Student: The target is a bacterial acyl carrier protein, and the binder is an antibody Fv.

Target sequence: MDNLERYNNIFRNEFKVGNDQLNGDLAAGNLKQWDSIKQLSLVTAVEDEFDIMLDSEDILDFKSYETGKQILAKYDVIV

Starting Fv: VH: QVQLQESGPGLVKPSETLSLTCTVSGFTITHFKLHWVRQAPGKGLEWLGVIGPDGIAKYNTPFTSRLTISVDTSKNQFSLKLSSVTAADTAVYYCARSVETNFGHWGQGTLVTVSS VL: EIVLTQSPDFQSVTPKEKVTITCRASQSIGNNLHWYQQKPDQSPKLLIKHASTLMSGIPSRFSGSGSGTDFTLTINSLEAEDAATYYCQQLRGFIATFGQGTKLEIK

Folding the sequences together gives this model.
Amino acid sequence: MDNLERYNNIFRNEFKVGNDQLNGDLAAGNLKQWDSIKQLSLVTAVEDEFDIMLDSEDILDFKSYETGKQILAKYDVIV
Amino acid sequence: QVQLQESGPGLVKPSETLSLTCTVSGFTITHFKLHWVRQAPGKGLEWLGVIGPDGIAKYNTPFTSRLTISVDTSKNQFSLKLSSVTAADTAVYYCARSVETNFGHWGQGTLVTVSS
Amino acid sequence: EIVLTQSPDFQSVTPKEKVTITCRASQSIGNNLHWYQQKPDQSPKLLIKHASTLMSGIPSRFSGSGSGTDFTLTINSLEAEDAATYYCQQLRGFIATFGQGTKLEIK
Repeated sequence: MDNLERYNNIFRNEFKVGNDQLNGDLAAGNLKQWDSIKQLSLVTAVEDEFDIMLDSEDILDFKSYETGKQILAKYDVIV
Repeated sequence: QVQLQESGPGLVKPSETLSLTCTVSGFTITHFKLHWVRQAPGKGLEWLGVIGPDGIAKYNTPFTSRLTISVDTSKNQFSLKLSSVTAADTAVYYCARSVETNFGHWGQGTLVTVSS
Repeated sequence: EIVLTQSPDFQSVTPKEKVTITCRASQSIGNNLHWYQQKPDQSPKLLIKHASTLMSGIPSRFSGSGSGTDFTLTINSLEAEDAATYYCQQLRGFIATFGQGTKLEIK
């Protein structure tokens, strides 16, 4: 399972979304269930999956599927 | 470039404390988990423990009573202290960084000999 | 604890032959199994991550396969420079373990 599939599985598990929803429109502003509790759950799942620890600024900025990929690159995780 | 480098005394007397430092560069130390691994002469790799950026360490079971791993983020360093050493602790000690459950970057290793 | 058992412990091999090294995990680890090469007096070098992903700069004669509990490292057409000790490794829940190692020598 490559990094993109690992990343996608996190979103499938956290948000119960299908493959067609794994795109740039998948964002906190577009999904009611993506509240602050879900944000922390999502970030925790990302950190556990990739064995990294995000800075507080990056945790706050992790508000979309595409922004998450950009953040992970800072931690040497290429999705 | 991601780099890790071990430093410390190459000779330690039995019953004393082995103390090593790993100096890191090319990455932000608080973003990653950092590990110590050792290898006795002619033997395999033995994982000792890990420390996260929060300062919480986890140790391989045989070492829980003797091993302390700590981090100093201001110096870009993390450390190993192994108390009450014997000849069985003679080994090359490596520091390593994990990402995606694997160790892509290692220090060069430093030999520590435990001898009178 | 997840125990990794490699086979064989030692193999003497003729250049250009195919070499197969196995690693068995005591419980399923998905594809979270990684392979390292270690030459004398050197640090381990990551060859393959996640069972089958070849690291940049590693010759294409190296490949990995497997998932769950049974994993294989293959060197297709061995070269003299491949004489080394090979380790498998996993990391789960902060705890890492290594296989015992497989030493390859050239006949």

Which site are we looking at?

Tutor: On the target, it comprises the helical residues N3, R6, D48, E49, F50, K74 and Y75, and the loop residues M1, D51, I52, M53, D55, D76 and V77. Numbering runs sequentially along each chain, not by an antibody scheme. All structures and binding changes here are computed, not measured in a lab. Each mutant is compared with the parent, the best design so far. We begin from an Fv that cannot be placed reliably on the target.

Student: Does the heavy-chain D54N/S98K mutant outperform the parent at binding?

Tutor: No, it is predicted to underperform. The edits remove a negative charge from CDR-H2 and add a positive one to CDR-H3. Neither design has a trustworthy pose, so contacts cannot explain the decline. The parent stays.

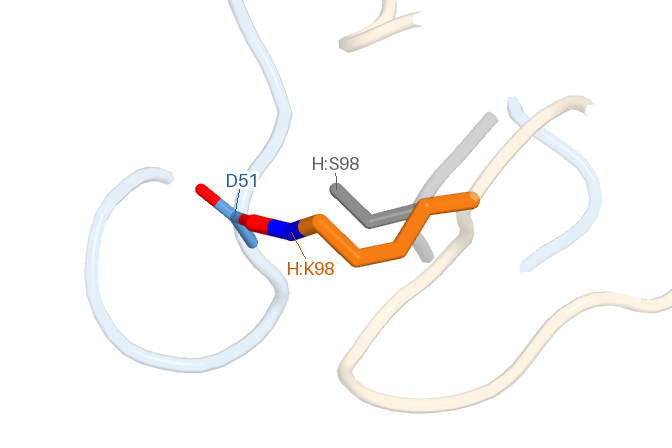
Heavy-chain S98K beside target D51, with the old side chain gray, the new one orange and the target blue. These views use one predicted model apiece and draw its polar contacts as dashes; some don't hold up in repeat predictions, and the text doesn't count them.

Student: Is light-chain N31D deleterious to binding?

Tutor: No, it is predicted to be highly advantageous. The Fv now takes a defined pose, with D31 in its CDR-L1 hydrogen-bonding to the backbone of target M1. Aspartate is nearly the same shape as asparagine, so the benefit probably comes from its charge, which may suit the region around the target's amino terminus and R6. This mutant becomes the parent.

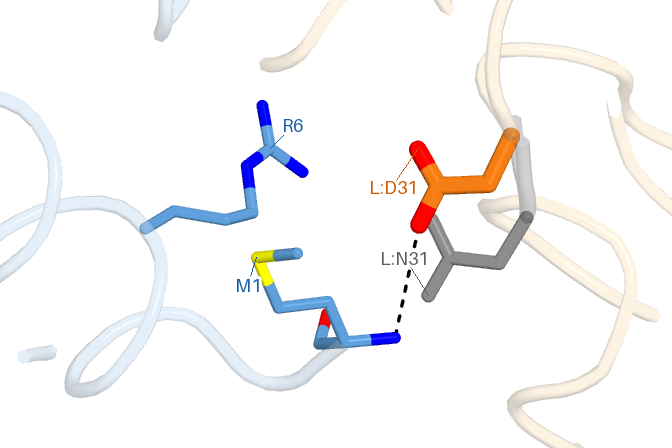
Light-chain N31D with target M1 and R6.

Student: Suppose someone swaps in heavy-chain F32G/light-chain D31R. Is that an upgrade?

Tutor: No, a large predicted downgrade. In the parent, heavy-chain F32 in CDR-H1 rests against target Y75 and D76, while light-chain D31 bonds to target M1. With the ring removed and the charge reversed, no reliable pose remains. Either edit could be responsible, and neither is kept.

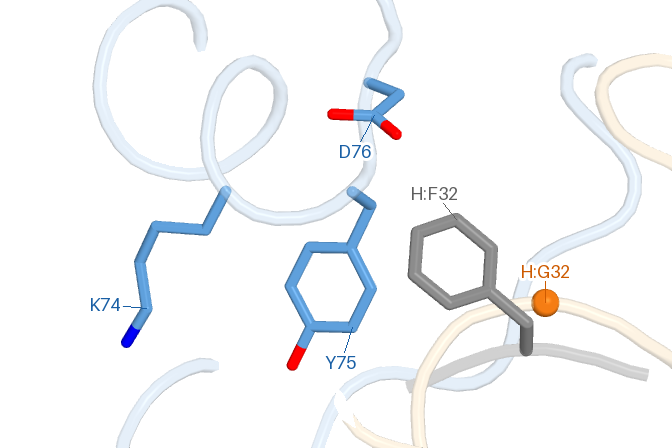
Heavy-chain F32G laid onto the parent's pose, with target K74, Y75 and D76.

Student: Would light-chain D31G alone tighten or loosen the grip?

Tutor: Loosen it greatly, the prediction says. Glycine loses the bond to target M1 and makes no lasting contact. Heavy-chain E100 gains a salt bridge with target R6, but that evidently does not compensate. The aspartate stays.

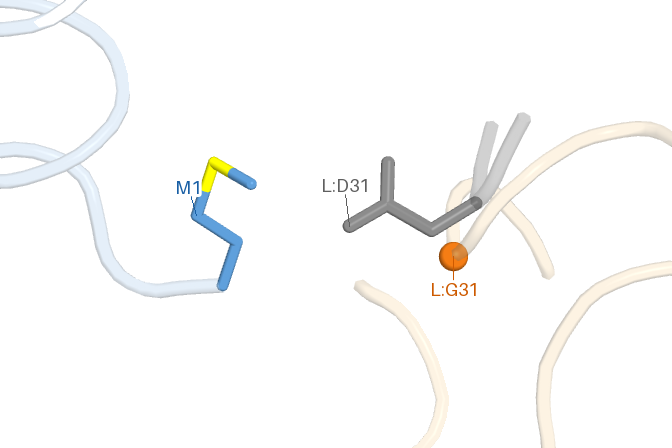
Light-chain D31G with target M1.

Student: Is the heavy-chain E100Q version a better binder than the parent?

Tutor: No, it is predicted to be poorer. In CDR-H3, E100 hydrogen-bonds to target N3 and pairs backbone to backbone with target F50. Glutamine keeps the first bond but trades the second for packing against target F50 and V77. Other heavy-chain contacts shift too: V99 and T101 settle against target D76 and D51 respectively, while K33 loses its packing with target D51 and M53, and S98 its hydrogen bond to D51. The glutamate may help hold the loop in register, and it is retained.

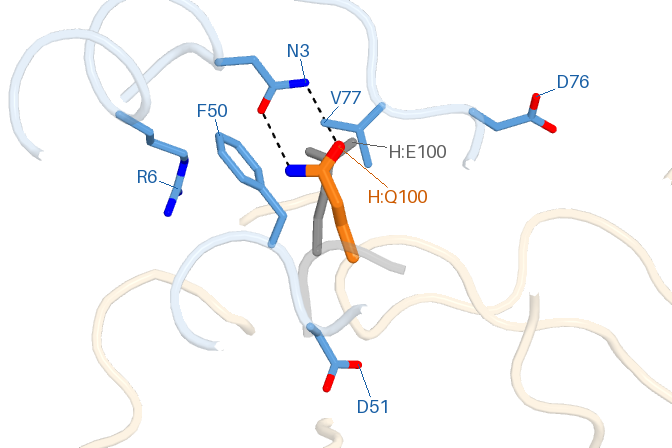
Heavy-chain E100Q with target N3, F50, D51 and V77.

Student: Does heavy-chain D54G/E100Y outperform the parent?

Tutor: No, it is expected to underperform badly. Heavy-chain D54 lies against target M53 in the parent, and heavy-chain E100 bonds to target N3 and F50. The mutant cannot be docked with confidence. A bulky tyrosine may fit poorly, but its effect cannot be separated from the glycine's. Both are dropped.

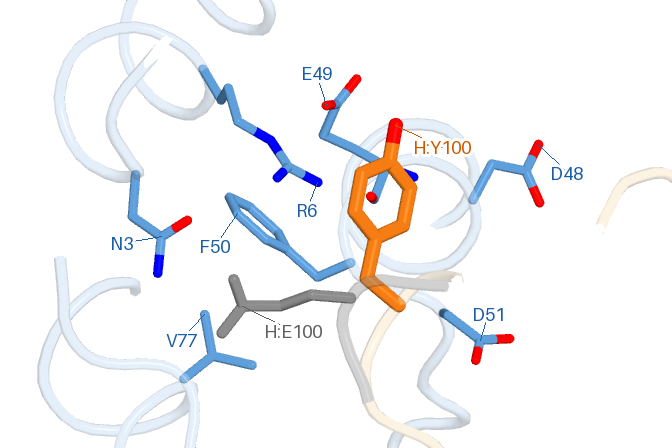
Heavy-chain E100Y laid onto the parent's pose, with target N3, R6 and F50.

Student: Is heavy-chain V99G deleterious?

Tutor: Yes, severely so in the prediction. This CDR-H3 valine only grazes target F50, D51, Y75, D76 and V77, yet with glycine the pose becomes uncertain. Those light contacts may add up, or glycine may make the loop too flexible. Valine stays.

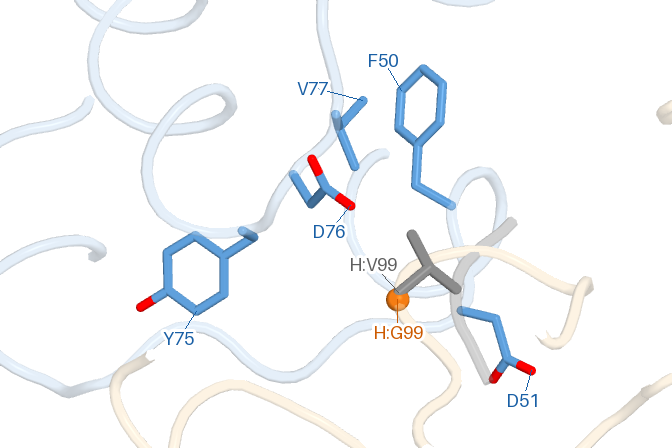
Heavy-chain V99G with target F50, D51, Y75, D76 and V77.

Student: Suppose we swap in light-chain I29V. Is that an upgrade?

Tutor: No, predicted binding is more of a wash. Neither side chain at this CDR-L1 position consistently reaches the target. Packing against target D51 is gained by heavy-chain T101 and lost by heavy-chain K33 and light-chain L91, with little net effect. The parent is unchanged.

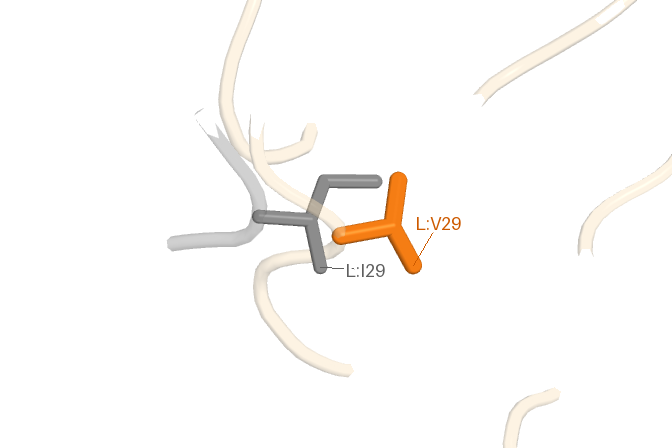
Light-chain I29V, with no target residue near enough to draw.

Student: Would light-chain F94N tighten or loosen the grip?

Tutor: Tighten it, as modelled. The CDR-L3 phenylalanine has no stable target contact, and the smaller, polar asparagine just brushes target D51. Elsewhere, heavy-chain H31 gains a backbone-to-backbone hydrogen bond with target M53, and heavy-chain F32 meets target I52. Some packing disappears: heavy-chain K33 and light-chain L91 against target D51, and heavy-chain D54 against target M53. The benefit may be indirect, with CDR-H1 seating better once the ring is gone. This edit carries forward.

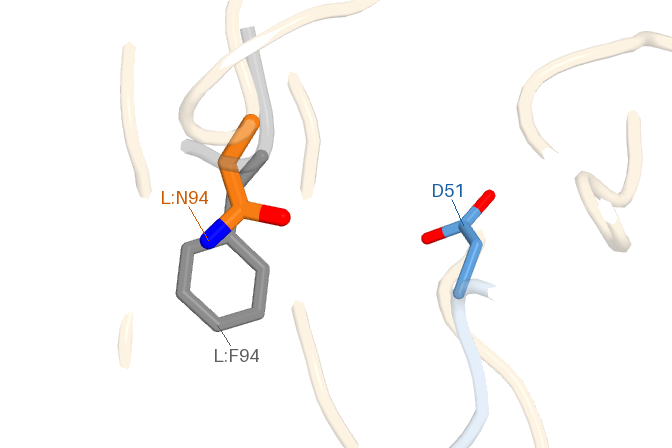
Light-chain F94N with target D51.

Student: Is the heavy-chain P53G/T101L version a better binder than this new parent?

Tutor: Yes, it is computed to be better. In CDR-H2, proline's packing against target M53 dwindles to a light touch with glycine, while heavy-chain D54 regains its contact there. In CDR-H3, a backbone hydrogen bond to target D51 gives way to leucine packing against that residue. A freer loop or a larger packing surface could help, but neither edit is tested alone. Both join the parent.

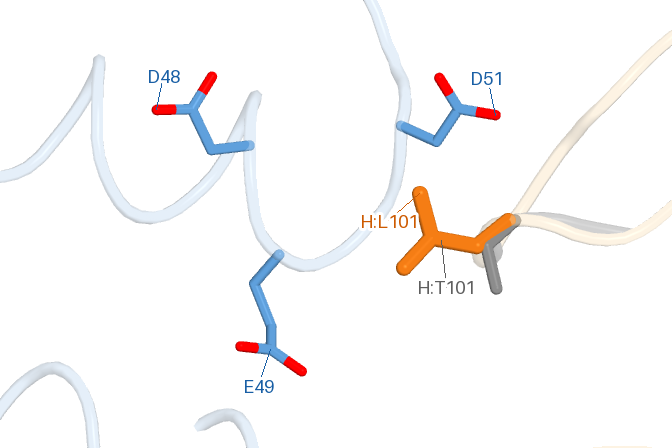
Heavy-chain T101L with target D48, E49 and D51.

Student: Does heavy-chain E100V outperform the parent?

Tutor: No, it is predicted to underperform. Valine preserves the backbone bond with target F50 and nestles against it, but loses the hydrogen bond to target N3. Glutamine and valine thus each keep just one of glutamate's two bonds, which suggests that both matter. Glutamate stays.

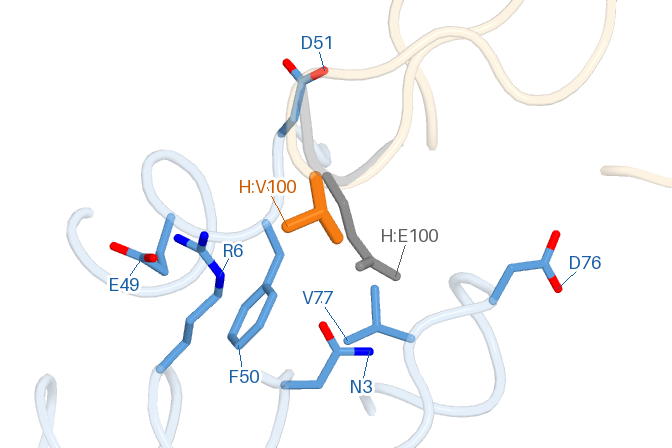
Heavy-chain E100V with target N3, R6 and F50.

Student: Is heavy-chain T30V deleterious?

Tutor: Yes, it lowers predicted binding. Both side chains only skim target M53, but neighbouring heavy-chain H31 loses its hydrogen bond to target D55. Valine puts a methyl where threonine has a hydroxyl, so that hydroxyl may help position CDR-H1. The edit is left behind.

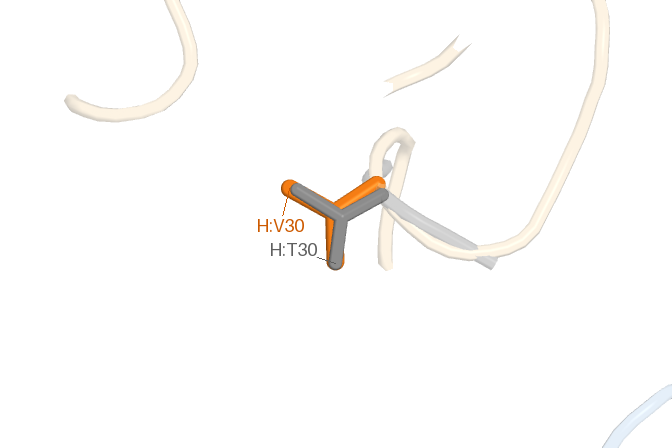
Heavy-chain T30V, with no target residue close enough to show.

Student: Suppose heavy-chain K33I goes in. Is that an upgrade?

Tutor: No, a steep predicted downgrade. This CDR-H1 lysine forms a salt bridge with target D51 and lies along target M53. With isoleucine, there is no dependable pose. A branched hydrocarbon has neither lysine's reach nor its charge, a likely handicap beside a carboxylate. Lysine remains.

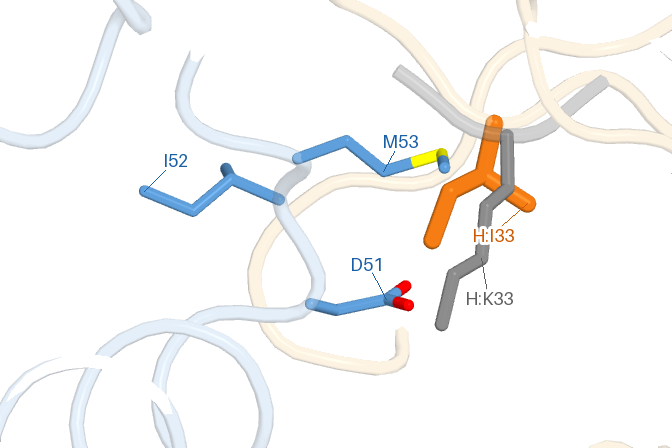
Heavy-chain K33I laid onto the parent's pose, with target D51, I52 and M53.

Student: Would heavy-chain F32W tighten or loosen the grip?

Tutor: It is expected to loosen it sharply. Phenylalanine fits against target I52, Y75 and D76. Tryptophan still meets Y75 and adds a hydrogen bond to its backbone, but loses the other two contacts. The larger ring probably cannot sit in the same space, so phenylalanine stays.

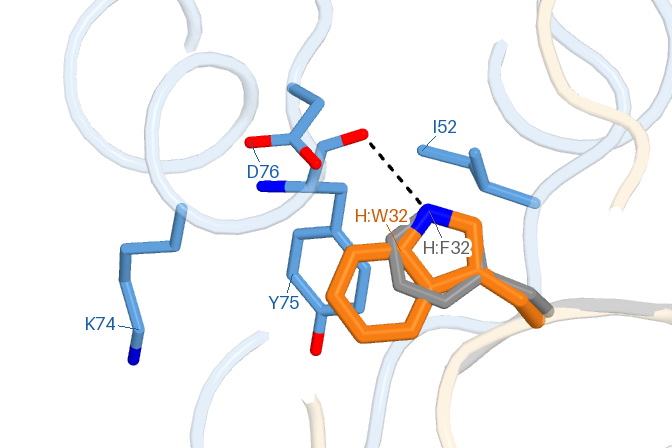
Heavy-chain F32W with target I52, K74, Y75 and D76.

Student: Is the heavy-chain G55A/light-chain M55Q version a better binder?

Tutor: No, it is predicted to be on par with the parent. These positions, in CDR-H2 and CDR-L2, make no persistent target contact before or after, which fits a neutral result. Neither edit is adopted.

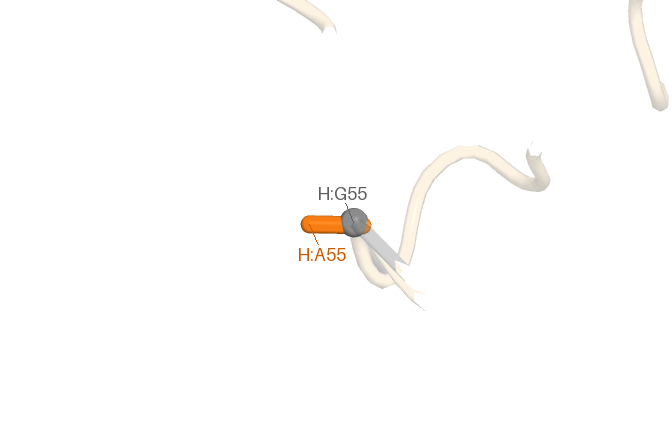
Heavy-chain G55A, with no target residue within drawing range.

Student: Which design is best overall?

Tutor: The one combining light-chain N31D/F94N with heavy-chain P53G/T101L. It has a confidently modelled interface and far better predicted binding than the start.

Its sequence: VH: QVQLQESGPGLVKPSETLSLTCTVSGFTITHFKLHWVRQAPGKGLEWLGVIGGDGIAKYNTPFTSRLTISVDTSKNQFSLKLSSVTAADTAVYYCARSVELNFGHWGQGTLVTVSS VL: EIVLTQSPDFQSVTPKEKVTITCRASQSIGDNLHWYQQKPDQSPKLLIKHASTLMSGIPSRFSGSGSGTDFTLTINSLEAEDAATYYCQQLRGNIATFGQGTKLEIK

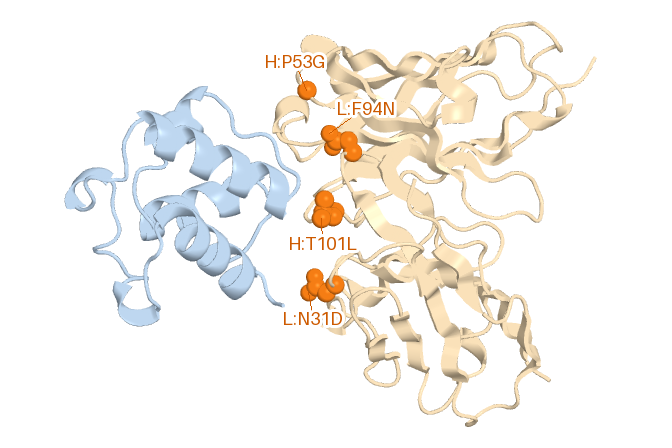
The whole final complex, with the target pale blue, the binder pale orange and side chains that differ from the start as orange spheres.

Student: What does this target want from a binder?

Tutor: The predictions favor matched charges around a snug aromatic contact. On the heavy chain, basic K33 and R97 pair with target D51 and D76 respectively, and S98 and L101 add a hydrogen bond and packing at target D51. Heavy-chain F32 fits against target I52, Y75 and D76, H31 bonds to target M53 and D55, and E100 bonds to target N3 and F50. On the light chain, acidic D31 engages target M1 and forms a salt bridge with target R6, which light-chain H50 also hydrogen-bonds to.

They also favor asparagine over phenylalanine at light-chain 94, and heavy-chain G53 and L101 as a pair. They argue against removing the charges at light-chain 31 or heavy-chain 33 and 100, and against enlarging the ring at heavy-chain 32. Heavy-chain T30 and V99 are worth keeping too, since a residue with only faint target contacts may still support the loop that carries the interface.